# Mutating a minibinder against a DinB-like domain-containing protein

The target is a DinB-like domain-containing protein: MWDGGPMARTDTPPAGDERSVLFQMLEYVQQTALSKVRGLDDEQARRAPVATSPLTTPASLLHHLRWNEHYWVEVVLLGRDDRAPWSDEHPDGELEEGLVLPVDEIVAGYGEQVQLSRALLAELDLDTESAEPLRDFHPNVRWVVQHLVEETARHNGHLDLLREMIDGSTGT

Starting binder: MLPMDSYRVDRLLRRLSNANPQFNRDLARAIDDYEYGYISGRELKRRIYQLAEENGNDVVYKVEPFLDRLD

Every structure and outcome here reflects a computed view of the interface rather than a laboratory measurement.

## Design 1: p.Arg11Gln/p.Asp32Pro

Next to the starting binder, the p.Arg11Gln/p.Asp32Pro variant is predicted to bind worse. Arg11, in the binder's first helix, lies against target Tyr71 and Trp86 and forms a salt bridge with Asp82. Binder Asp32, in the second helix, pairs with target Arg135. The variant cannot be placed reliably, so its contacts are unknown. Losing either charge could hurt, as could a proline within a helix. Neither mutation is kept.

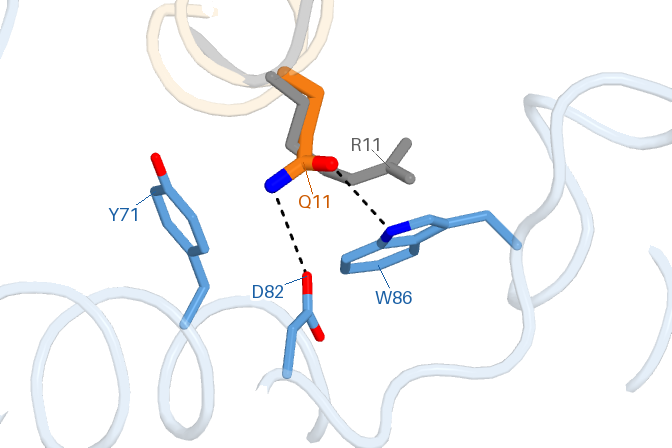
Binder p.Arg11Gln, with the old side chain gray, the new one orange, and target Tyr71, Asp82 and Trp86 blue. Here and below, any dashes link polar atoms that lie close in one sampled model; the text goes by what most predictions agree on, which may be fewer bonds.

## Design 2: p.Arg11Val

The starting binder is altered by p.Arg11Val, and its predicted grip loosens. The binding geometry is again uncertain, but this time position 11 is isolated. Valine is short, branched and uncharged, so it probably cannot cover the target's aromatic rings or attract its Asp82 as arginine does. Arg11 stays.

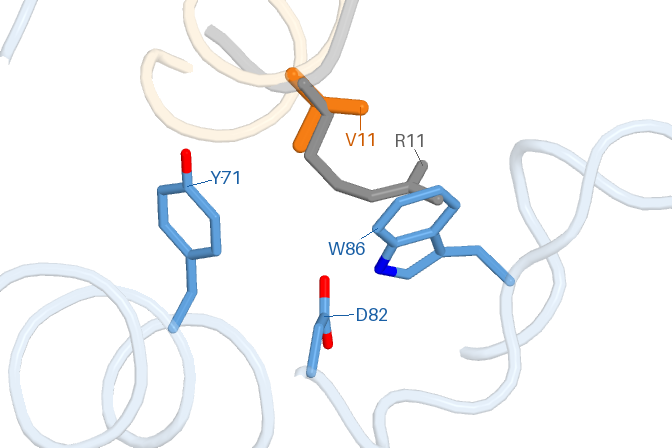
Binder p.Arg11Val beside target Tyr71, Asp82 and Trp86.

## Design 3: p.Leu13Tyr

The mutation p.Leu13Tyr improves predicted affinity over the starting binder. Both side chains reach from the first helix to target Arg135, and binder Asp10 now gains a salt bridge to that same arginine. An aromatic ring may suit arginine's flat, positive end better than leucine does, through a cation–π interaction. This becomes the best design so far.

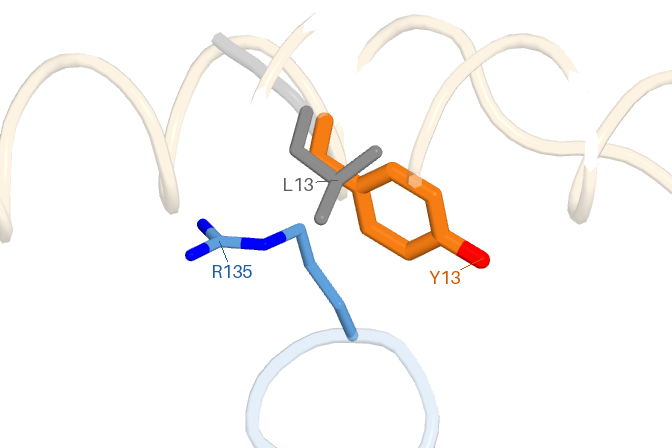
Binder p.Leu13Tyr beside target Arg135.

## Design 4: p.Asp5Val/p.Arg15Pro

With p.Asp5Val/p.Arg15Pro introduced, computed affinity falls far below that of the best design so far. Asp5, in the binder's opening loop, hydrogen-bonds to target His64, although it sits near the like-charged Glu151. Binder Arg15, in the first helix, pairs with target Asp88. No dependable complex emerges for the variant. Any relief of repulsion is presumably outweighed by lost polar contacts or by proline distorting the helix. Both mutations are dropped.

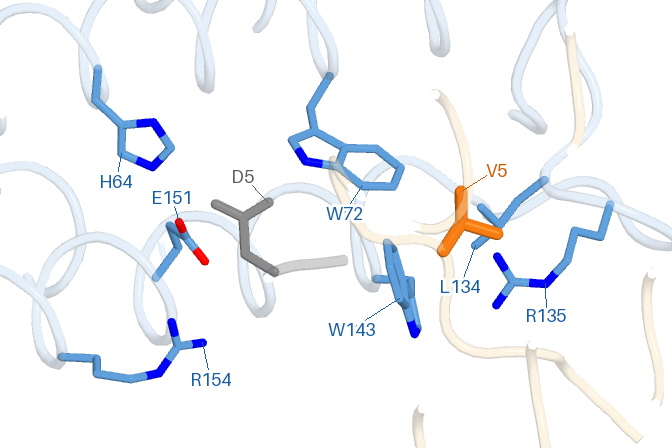
Binder p.Asp5Val, overlaid on the earlier design's pose, with target residues including His64, Glu151 and Arg154.

## Design 5: p.Arg11Pro/p.Arg69Lys

The sequence containing p.Arg11Pro/p.Arg69Lys is expected to bind far more loosely, and it is set aside. Its position on the target is unresolved. Binder Arg69, in the fourth helix, pairs with target Asp92, and lysine preserves the charge needed for that. Proline is the likelier culprit, since it removes the Arg11 side chain and lacks the backbone NH that a helix uses for hydrogen bonding.

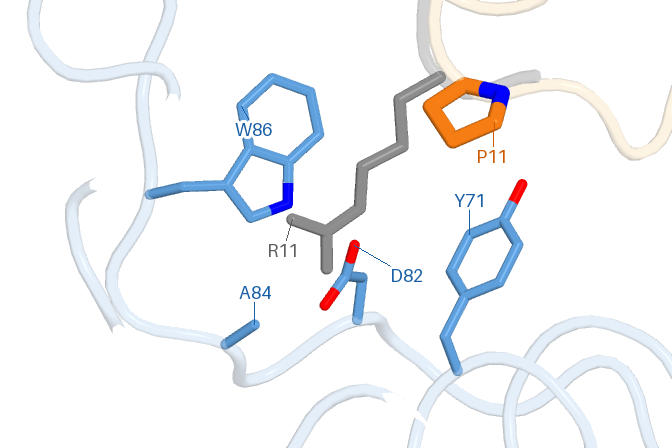
Binder p.Arg11Pro, overlaid on the earlier design's pose, with target Tyr71, Asp82, Ala84 and Trp86.

## Design 6: p.Asp5Leu/p.Arg14Met

For the binder carrying p.Asp5Leu/p.Arg14Met, modelled association is strongly disfavored relative to the best design so far. Leucine cannot reproduce the Asp5 hydrogen bond to target His64, and methionine cannot replace the salt bridge from first-helix Arg14 to target Glu132. With two changes and no trustworthy placement, the loss cannot be apportioned. Neither is kept.

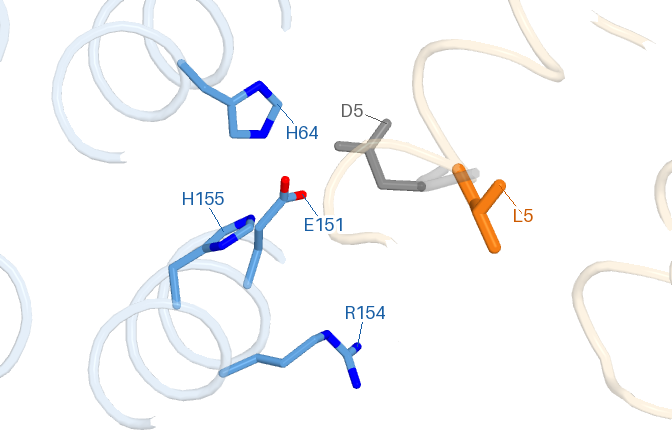
Binder p.Asp5Leu among target His64, Glu151, Arg154 and His155.

## Design 7: p.Asp10Ser/p.Arg69Lys

Next to the best design so far, the p.Asp10Ser/p.Arg69Lys variant is predicted to bind about equally well. In the first helix, Ser10 retains the hydrogen bond to target Tyr71 and rests against it, but gives up the contact with Leu134 and the salt bridge to Arg135. Binder Lys69 still pairs with target Asp92. A hydrogen bond gained between binder Ser6 and target His147 may help compensate. The mutations are not carried forward.

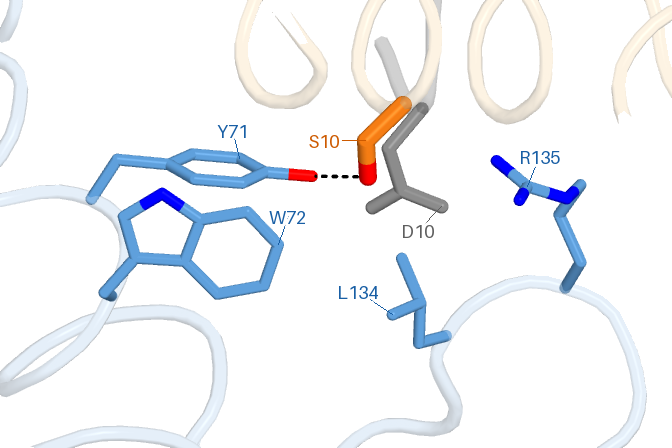
Binder p.Asp10Ser with target Tyr71, Trp72, Leu134 and Arg135.

## Design 8: p.Arg8Lys/p.Tyr13Phe

The binder is altered by p.Arg8Lys/p.Tyr13Phe, and its predicted grip tightens. Lys8, in the first helix, preserves arginine's salt bridges to target Asp92 and Glu94 and its hydrogen bond to the Pro91 backbone. Binder Phe13 still meets target Arg135, so that contact needs no hydroxyl. Binder Asp10 also settles against target Tyr71, but such small differences do not clearly explain the gain. Both mutations enter the best design so far.

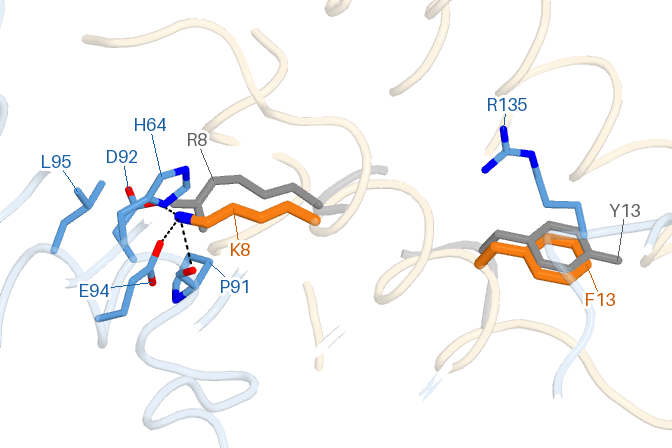
Binder p.Arg8Lys/p.Tyr13Phe with target residues including Pro91, Asp92, Glu94 and Arg135.

## Design 9: p.Lys8Tyr/p.Arg15Tyr

The pair p.Lys8Tyr/p.Arg15Tyr greatly weakens predicted affinity. Both rings find partners: binder Tyr8 hydrogen-bonds to target His64 and Glu94, and binder Tyr15 leans on target Trp86 and Asp88. However, their predecessors' salt bridges to target Asp88, Asp92 and Glu94 are gone. Two bulky, neutral rings seem a poor match for this acidic stretch, and both are discarded.

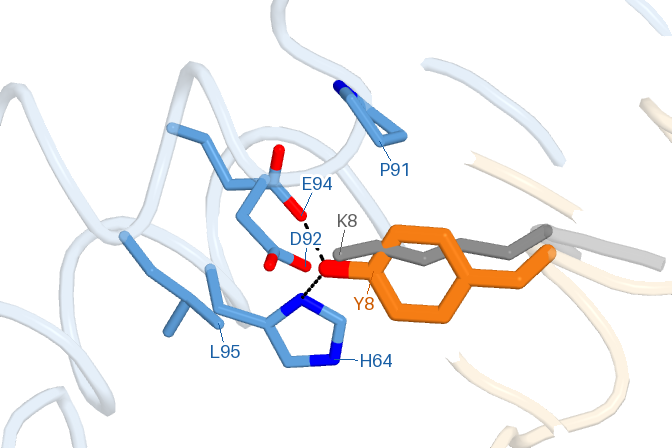
Binder p.Lys8Tyr with target His64, Pro91, Asp92, Glu94 and Leu95.

## Design 10: p.Arg14Tyr/p.Arg15Asn

With p.Arg14Tyr/p.Arg15Asn introduced, computed affinity falls steeply. In the best design so far, Arg14 pairs with target Glu132 and hydrogen-bonds to Tyr71 and the Pro133 backbone, while binder Arg15 pairs with target Asp88. The variant has no reliable docked arrangement, plausibly because neutral replacements release two target loops at once. Both arginines stay.

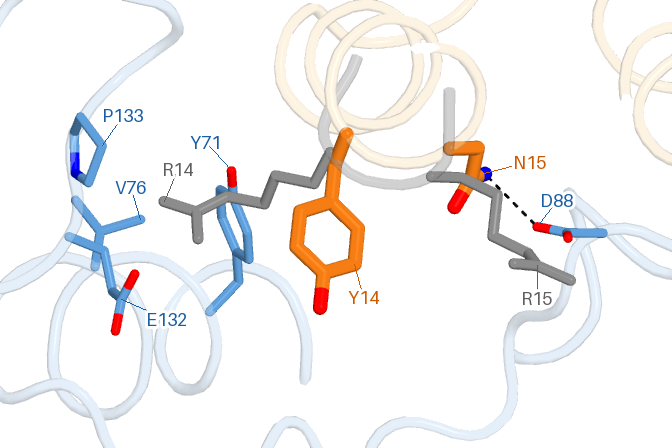
Binder p.Arg14Tyr/p.Arg15Asn with target Tyr71, Val76, Asp88, Glu132 and Pro133.

## Design 11: p.Arg11Pro/p.Ile31Thr

The sequence containing p.Arg11Pro/p.Ile31Thr is predicted to bind much more loosely, and it is dropped. Binder Ile31, in the second helix, touches target Arg135, and threonine offers less nonpolar surface there. The new contacts cannot be read with confidence. Proline at position 11 has now accompanied a large loss with two different partners, which strengthens the suspicion against it.

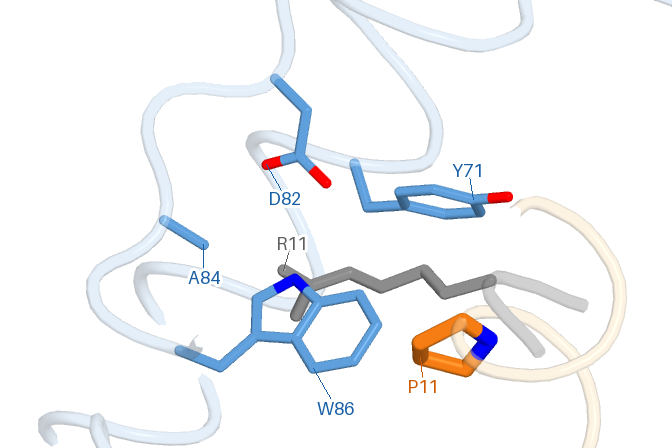
Binder p.Arg11Pro, superimposed on the earlier design's pose, near target Tyr71, Asp82, Ala84 and Trp86.

## Design 12: p.Asp10Leu/p.Arg14Trp

For the binder carrying p.Asp10Leu/p.Arg14Trp, modelled association is heavily disfavored. The original residues both hydrogen-bond to target Tyr71, and they form salt bridges with target Arg135 and Glu132, respectively. Hydrophobic replacements probably dismantle this network, although the predicted complex is too uncertain to show how. Neither is adopted.

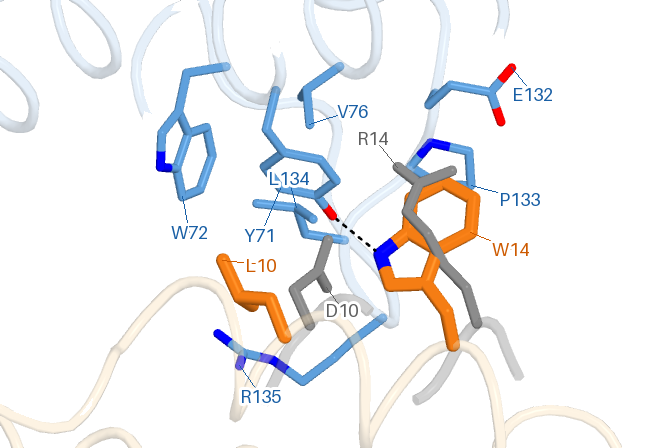
Binder p.Asp10Leu/p.Arg14Trp with target residues including Tyr71, Glu132, Leu134 and Arg135.

## Design 13: p.Arg11Glu/p.Val63Ala

Next to the best design so far, the p.Arg11Glu/p.Val63Ala variant is predicted to bind worse. Glu11 keeps none of arginine's contacts and may be repelled by target Asp82. In the binder's fourth helix, Ala63 no longer consistently reaches target Asp88. Elsewhere, binder Ser6 gains hydrogen bonds while Asp5 and Tyr7 lose contacts with target His64, a reminder that effects can spread beyond the mutated sites. The pair is not kept.

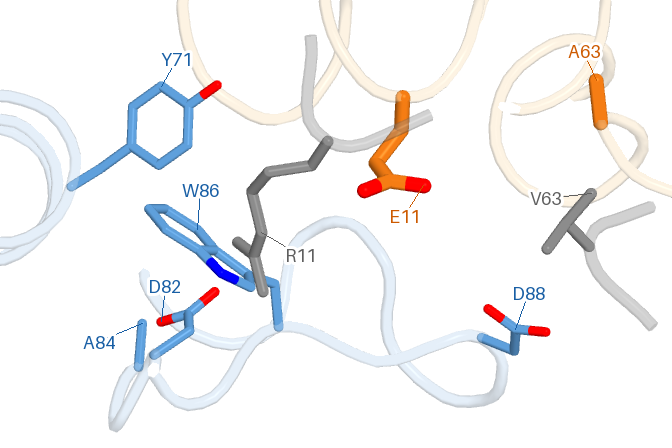
Binder p.Arg11Glu/p.Val63Ala with target Tyr71, Asp82, Ala84, Trp86 and Asp88.

## Design 14: p.Asp32His/p.Phe66Val

The binder is altered by p.Asp32His/p.Phe66Val, and its predicted grip stays about the same. Replacing Asp32 removes both an attraction to target Arg135 and a close approach to the like-charged Asp136, effects that may cancel. In the fourth helix, binder Val66 still touches target Pro91 but trades Trp86 for Asp88. The best design so far is unchanged.

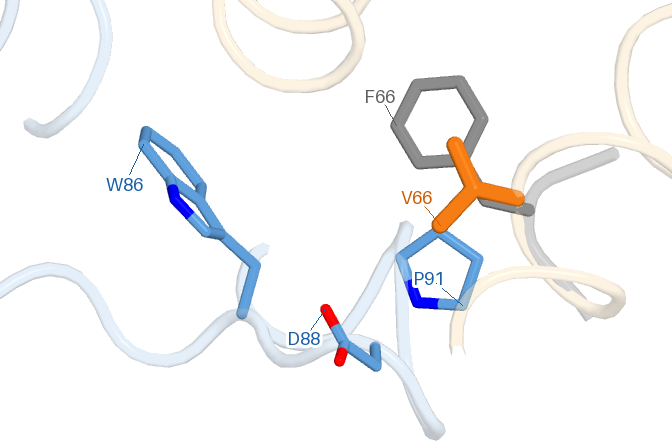
Binder p.Phe66Val beside target Trp86, Asp88 and Pro91.

## Design 15: p.Phe13Tyr/p.Ile31Phe

The pair p.Phe13Tyr/p.Ile31Phe improves predicted affinity and is carried forward. Both positions contact target Arg135 before and after, and binder Ser6 gains a hydrogen bond to target His147. A second aromatic ring beside the arginine is a plausible benefit, though neither mutation is isolated. Position 13 has changed in both directions within improved designs, suggesting that either ring serves.

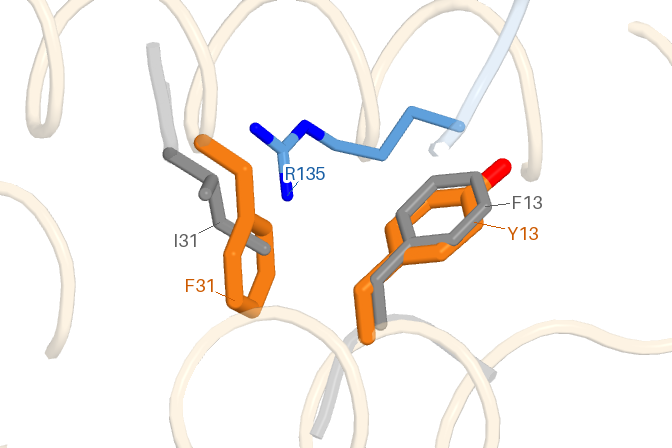
Binder p.Phe13Tyr/p.Ile31Phe beside target Arg135.

## Design 16: p.Tyr7Asn

With p.Tyr7Asn introduced, computed affinity rises. Tyr7, in the binder's first helix, hydrogen-bonds to target His64 and Glu94 and nestles against Asn68, Tyr71 and Trp72. Asparagine keeps those last neighbors but loses the hydrogen bonds, so the contacts alone do not explain the gain. A smaller side chain may simply fit with less strain. This becomes the best design so far.

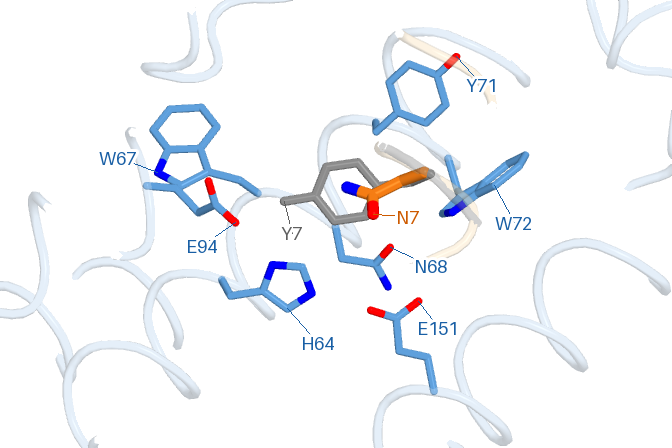
Binder p.Tyr7Asn with target residues including His64, Asn68, Tyr71, Trp72 and Glu94.

## Design 17: p.Phe66Tyr

The sequence containing p.Phe66Tyr is expected to bind about as tightly as the best design so far. Tyr66 adds a hydrogen bond to the backbone of target Ser87 and shifts from Trp86 to Asp88 while staying on Pro91. A new hydrogen bond often just replaces one to water, which may be why nothing is gained. Phe66 stays.

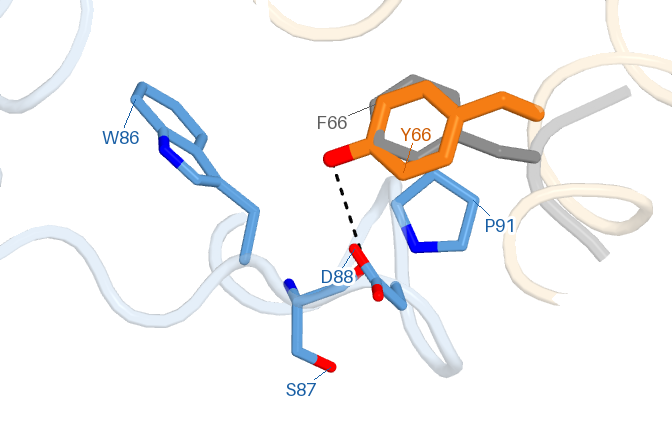
Binder p.Phe66Tyr with target Trp86, Ser87, Asp88 and Pro91.

## Design 18: p.Lys8Met

For the binder carrying p.Lys8Met, modelled association is roughly on par with the best design so far. Methionine gives up lysine's salt bridges and hydrogen bond and instead lies along target Pro91 and Asp92. Binder Arg11 exchanges its salt bridge to target Asp82 for a hydrogen bond to the Pro91 backbone. Charge at position 8 thus appears dispensable, so the loss in design 9 more likely reflects tyrosine's bulk or the removal of Arg15. Lys8 is retained.

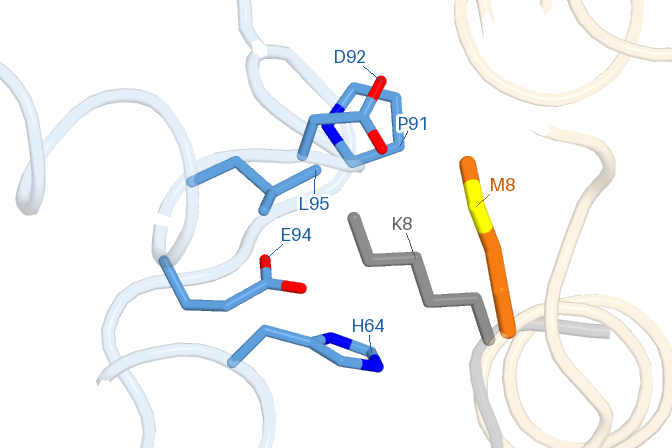
Binder p.Lys8Met with target His64, Pro91, Asp92, Glu94 and Leu95.

## The final binder

The best overall is design 16, which carries p.Tyr7Asn/p.Arg8Lys/p.Leu13Tyr/p.Ile31Phe and is predicted to bind far better than the start, with a confidently modelled interface.

Final sequence: MLPMDSNKVDRLYRRLSNANPQFNRDLARAFDDYEYGYISGRELKRRIYQLAEENGNDVVYKVEPFLDRLD

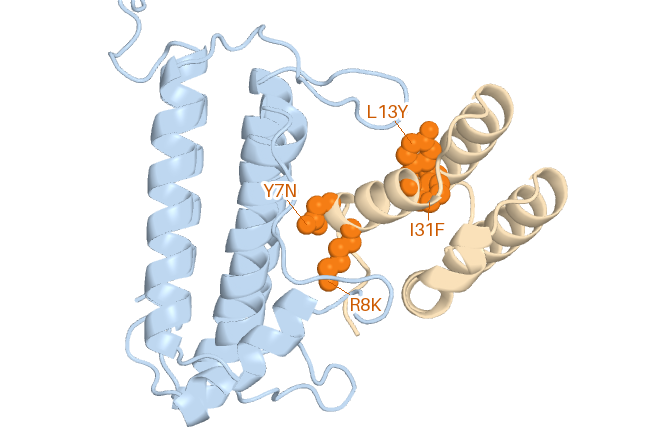
The whole final complex, with the target pale blue, the binder pale orange, and side chains that differ from the start as orange spheres.

## What this target wants from a binder

The predictions favor a first helix that presents arginines at positions 11, 14 and 15 to the target's acidic loops and its Tyr71 and Trp86 rings. The case is clearest for Arg11, which was replaced on its own. Binder Arg14, Arg15 and Asp5 also look worth keeping, although they were changed only in pairs.

Around target Arg135, the predictions favor an aromatic ring at binder position 13 and probably another at 31, alongside the acidic Asp10, Asp32 and Glu35. They prefer asparagine to tyrosine at position 7. There is more latitude at position 8 (lysine or methionine), and apparently at 10 (aspartate or serine), 32 (aspartate or histidine), 66 (phenylalanine, tyrosine or valine) and 69 (arginine or lysine).

They disfavor designs that put proline in a helix, place a shorter neutral or acidic side chain at position 11, or swap pairs of charged residues in and just before the first helix for uncharged ones.